Designing a minibinder against a bacterial XRE-family transcriptional regulator

The target, a bacterial transcriptional regulator of the XRE family: MSDLARSPKQIGSIIRRVRKKRGLSQMELSERTGLRQGTISLIETGNPAARIETLLAVLAALDLDFRISTREPGPSHTDDLEDLFG

The starting binder: SISKEQAKAMIREQFDIAIFELEMIAGEEPTPEEVADIIDDLAIEIEAFKGTLPELVEELLSKISEVEKLAAEGKISAEEAIEKLKELKELAN

Every structure and binding outcome here is a computed prediction rather than a measurement.

1. Would the binder bind better or worse after E28→G? Neither: predicted binding is similar, and the starting design remains the baseline. E28 sits in a binder loop and only grazes target K9, while glycine makes no lasting contact. That passing touch probably contributes little.

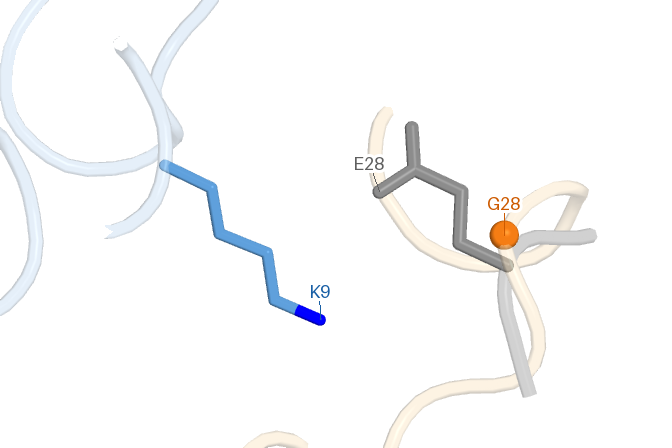
E28→G beside target K9, with the old side chain gray, the new one orange and target residues blue. These views use one predicted model apiece and draw its polar contacts as dashes; the text counts only contacts that most of the models share.

2. What word describes the predicted effect of I17→F, E21→D, E28→N and F49→D? Decline, and a steep one. In the baseline's first helix, I17 rests against target Q37, and E21 forms a salt bridge with target R16 and hydrogen bonds with Q26 and S41. F49, in the second helix, lies against target M27. The variant cannot be placed reliably on the target. Aspartate may be too short at 21 or too polar at 49, but these effects are not separated.

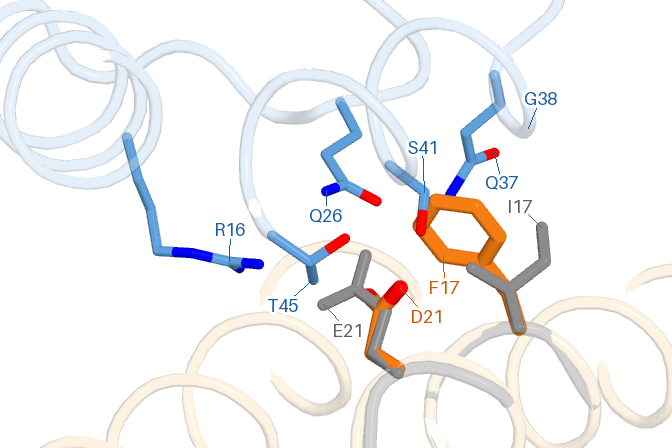
E21→D and I17→F, overlaid on the baseline pose, near target R16, Q26, Q37 and S41.

3. Is binding preserved, improved or reduced following E45→Q? Greatly reduced, by prediction, with no dependable bound arrangement. Binder E45, in the second helix, nestles against target S25, Q26 and M27 and hydrogen bonds to the backbone of Q26 and M27. Backbone NH groups at the start of a helix often welcome a negative charge. Glutamine is about the same size but neutral, so it may fill the space without satisfying them as well.

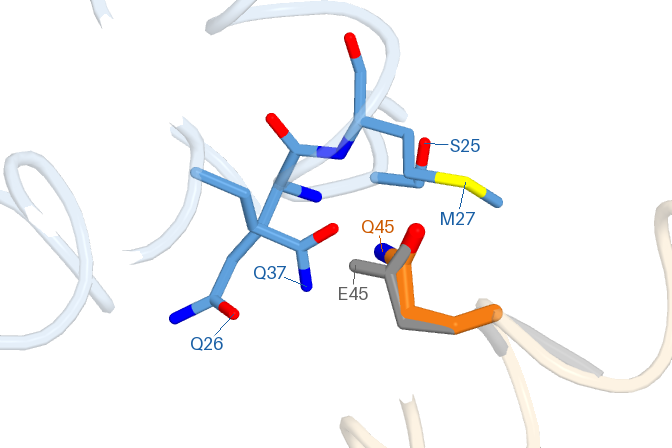
E45→Q, overlaid on the baseline pose, with target S25, Q26, M27 and Q37.

4. Are I17→N, E45→G, E68→K and K86→E together a gain, a loss or a wash? A large predicted loss, leaving the binder's placement uncertain. Binder E68 and K86, in the third and fourth helices, have no stable contact with the target. Suspicion therefore falls on losing I17 against target Q37 together with E45's hydrogen bonds, though the charge reversals could also matter.

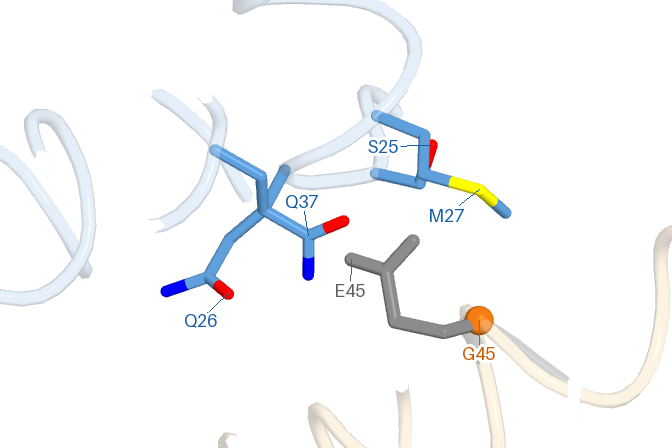
E45→G, overlaid on the baseline pose, facing target S25, Q26 and M27.

5. Could E21→Q, I44→E, G51→S and P54→R weaken the interaction? Yes, they are predicted to weaken it severely, and no convincing complex emerges. Glutamine at binder position 21 cannot keep the salt bridge to target R16, and glutamate at 44 puts a charge where isoleucine lay against target S25. Binder G51 and P54 do not engage the target, but replacing them might disturb the fold. Any of these could contribute.

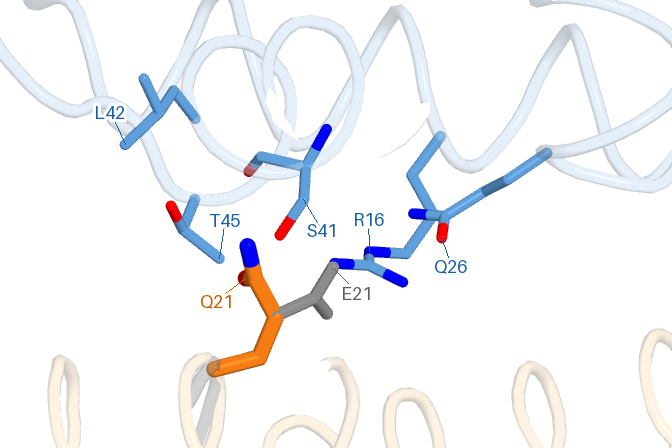
E21→Q, overlaid on the baseline pose, among target R16, Q26, S41 and T45.

6. Would binding be better or worse after Q14→V? Worse, the prediction says, with no trustworthy placement. Q14, in the binder's first helix, touches target M27 and hydrogen bonds to Q37. Valine is shorter and its side chain cannot hydrogen bond, which suggests that reach and polarity are useful here.

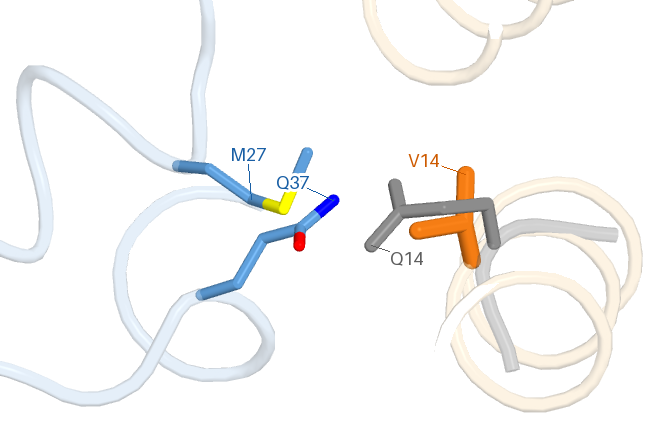
Q14→V beside target M27 and Q37.

7. What does E45→R do to predicted binding? Decline, by a wide margin, and the binder finds no clear seat. Arginine brings a long, positive side chain to the backbone of target Q26 and M27. It donates hydrogen bonds where glutamate accepted them, a likely mismatch.

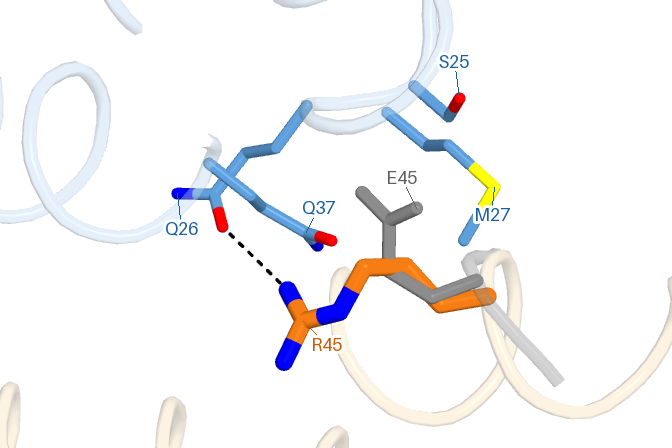
E45→R near target S25, Q26, M27 and Q37.

8. Is binding preserved, improved or reduced with F20→M, E45→G, E47→Q and E90→K? Preserved in the prediction, so the baseline stands. Binder F20 leaned on target L42, whereas methionine just brushes S41. G45 only skims target S25 and M27, and binder positions 47 and 90 stay out of contact. Binder Q14 also loses target M27, and D41 loses its salt bridge to target K20. The contacts do not explain why these losses cost so little. Perhaps having no side chain at 45 is easier to tolerate than having an unsuitable one.

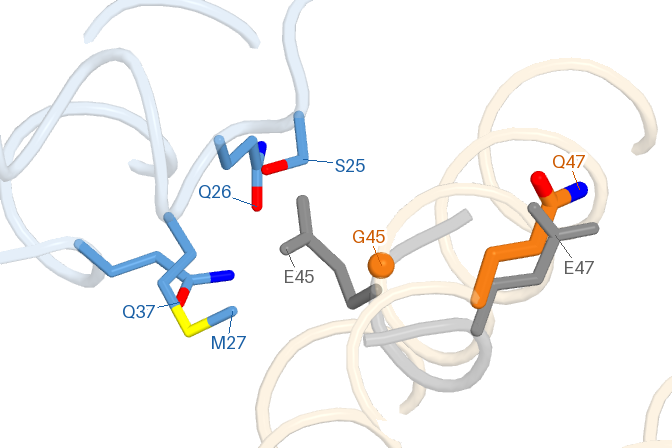
E45→G and E47→Q, with target S25, Q26, M27 and Q37.

9. Gain, loss or wash for Q14→I, I17→L, I44→L and E45→M? A heavy computed loss, without a reliable bound structure. Binder positions 14 and 45 become nonpolar, giving up the groups that hydrogen bond to target Q37 and the Q26 and M27 backbone. This fits the earlier single replacements, although the leucines may also sit differently against target Q37 and S25.

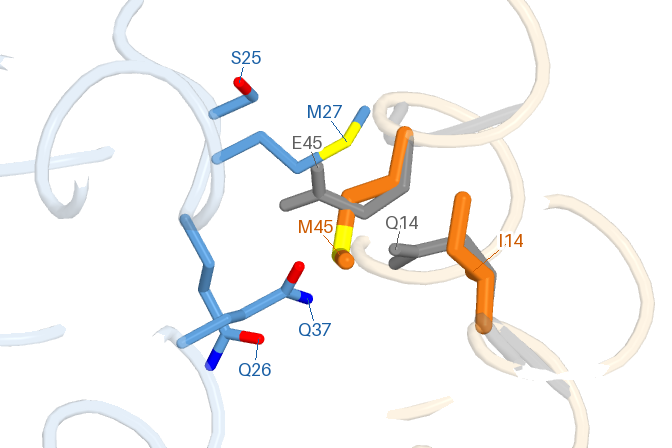
E45→M and Q14→I, overlaid on the baseline pose, near target S25, Q26, M27 and Q37.

10. Could E28→Y weaken the interaction? Unlikely: binding is expected to stay similar, and the replacement is not kept. Tyrosine settles against target K9, which glutamate hardly reached, and binder I25 gains contact with target T45. Since glycine, glutamate and tyrosine fare alike, this loop position seems to matter little.

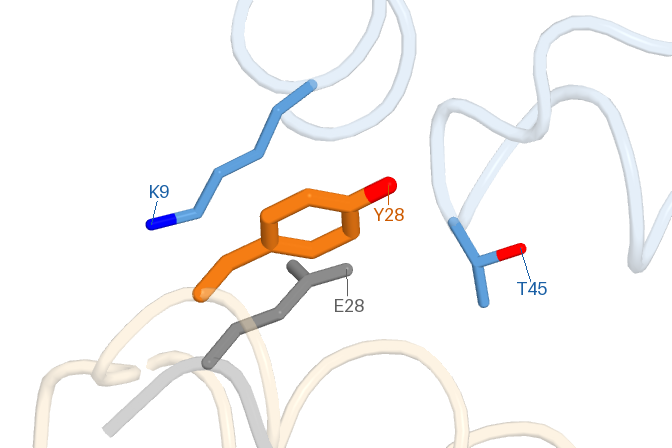
E28→Y with target K9 and T45.

11. Would the binder bind better or worse after A18→H? Better, as modeled, and this variant becomes the baseline. Alanine in the first helix has no persistent target contact, while histidine lightly touches target Q26 and Q37. A larger polar side chain may suit those glutamines. However, binder Q14 loses its packing with target M27, as does F20 with target L42, so the contacts do not fully explain the gain.

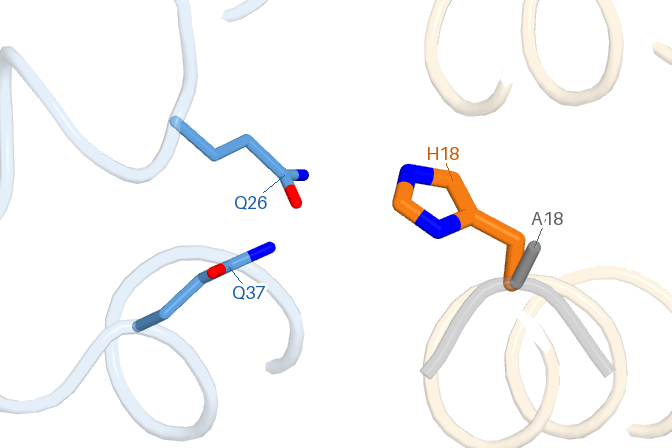
A18→H beside target Q26 and Q37.

12. What word sums up the predicted effect of M24→R, L42→V, I44→M and E45→G? Improvement, a large one, and all four join H18 in the new baseline. Binder M24 rested on target T45 and N47, while arginine hydrogen bonds to T45. Binder M44 spreads across target loop residues G23, L24 and S25, where isoleucine reached only S25. Binder position 42 stays out of contact, and G45 gives up glutamate's hydrogen bonds. Elsewhere, H18 closes against target Q26, D37 loses its salt bridge to target K20, and E21 nears the like-charged target E44. The new hydrogen bond and broader packing plausibly help, but no replacement can take the credit alone.

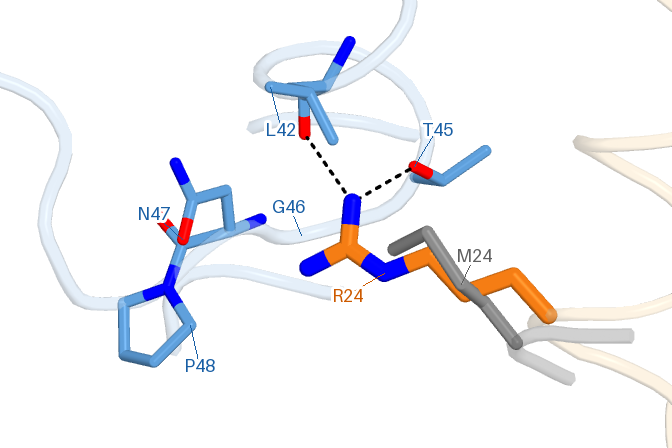
M24→R near target L42, T45, G46, N47 and P48.

13. Is binding preserved, improved or reduced following Q14→M, R24→F, E28→H and I38→L? Sharply reduced in the prediction, with no well-defined complex. Methionine and phenylalanine cannot supply the side-chain hydrogen bonds that binder Q14 and R24 make to target Q37 and T45. Binder E28 and I38 merely graze target K9 and R16, respectively, so the lost polar groups are the likelier cause.

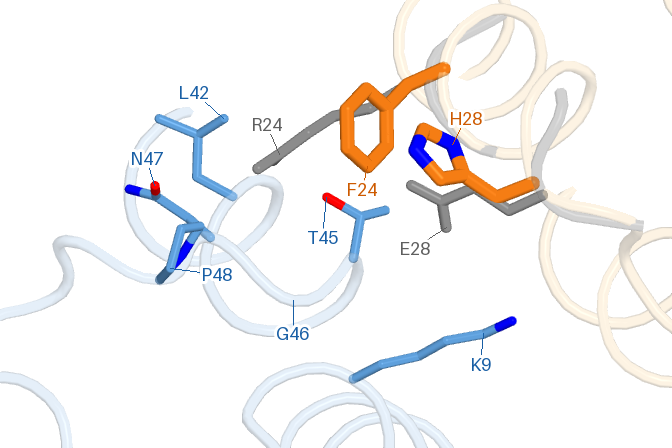
R24→F and E28→H, overlaid on the baseline pose, near target K9, T45 and N47.

14. Do H18→A, E21→Q, R24→Q and M44→E make a gain, a loss or a wash? A major predicted loss, and the binder's position becomes doubtful. The variant removes the helpful histidine from beside target Q26, neutralizes the partner of target R16, shortens the side chain reaching target T45, and brings a charge to the target loop at G23 to S25. It shares Q21 and E44 with variant 5, which casts suspicion on that pair without separating them.

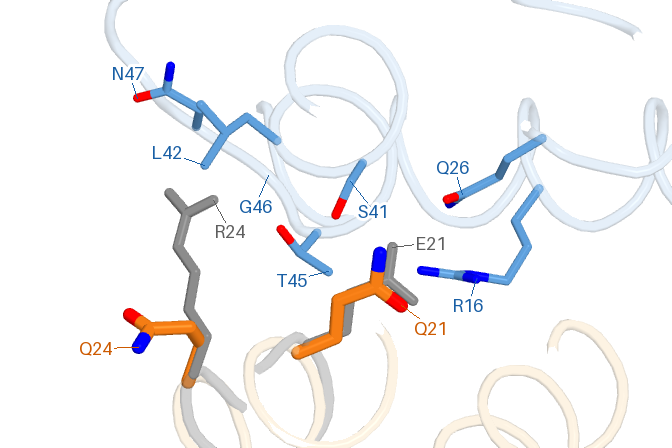
E21→Q and R24→Q, overlaid on the baseline pose, with target R16, Q26, S41 and T45.

15. Could G45→F weaken the interaction? Yes, it is predicted to, so glycine stays. The new ring lies against target M27, but binder F49 loses its own contact there, suggesting that the rings compete for one surface. A salt bridge gained between binder E34 and target K9 apparently does not compensate.

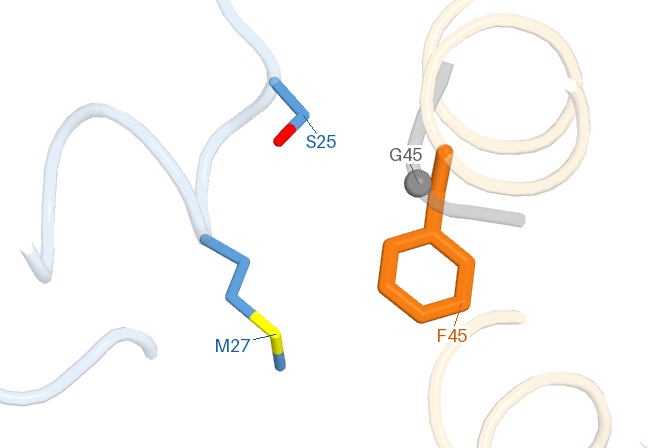
G45→F beside target S25 and M27.

16. Would binding be better or worse after D41→E? Far worse, by prediction. In the binder's second helix, both acids form salt bridges with target R16, R19 and K20 and sit near target E44, so the local contacts do not explain the drop. Elsewhere, binder D37 loses its packing against target K20, and M44 loses target G23. The longer side chain may keep its partners at the cost of nudging the helix away.

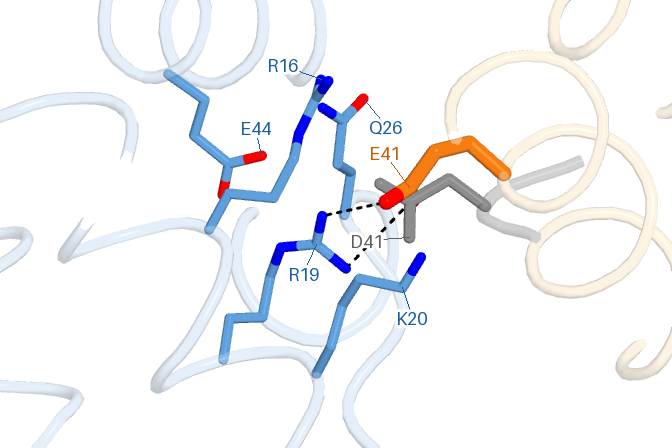
D41→E among target R16, R19, K20, Q26 and E44.

The best design is variant 12, which carries A18→H, M24→R, L42→V, I44→M and E45→G. Its interface is modeled with confidence, and it is predicted to bind far better than the starting binder.

Its sequence: SISKEQAKAMIREQFDIHIFELERIAGEEPTPEEVADIIDDVAMGIEAFKGTLPELVEELLSKISEVEKLAAEGKISAEEAIEKLKELKELAN

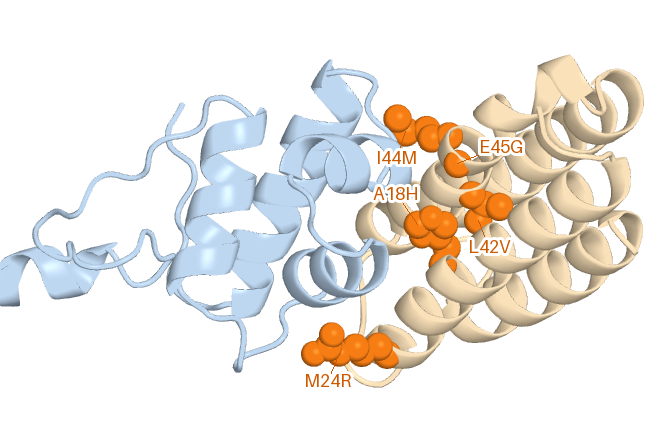
The final complex, with the target pale blue, the binder pale orange and side chains that differ from the start as orange spheres.

The predictions favor a binder that meets the target's basic patch of R16, R19 and K20 with acids: glutamate at 21 and aspartate at 40 and 41. Along the first helix they favor polar side chains with reach, with Q14 at target Q37, H18 at target Q26 and R24 at target T45. Nonpolar packing completes the modeled interface, with binder I17, I25, M44 and F49 against target Q37, T45, the G23 to S25 loop and M27, respectively. Single replacements support Q14, H18 and D41, while the other preferences rest on combined replacements or on contacts alone.

At binder position 45, the predictions accept glutamate or, in some combinations, glycine, and they disfavor glutamine, arginine and phenylalanine. They also argue against lengthening D41, stripping the polar groups from 14 and 24, shortening or neutralizing E21, and putting an acid at 44. Extra contact from loop position 28 brings no predicted benefit.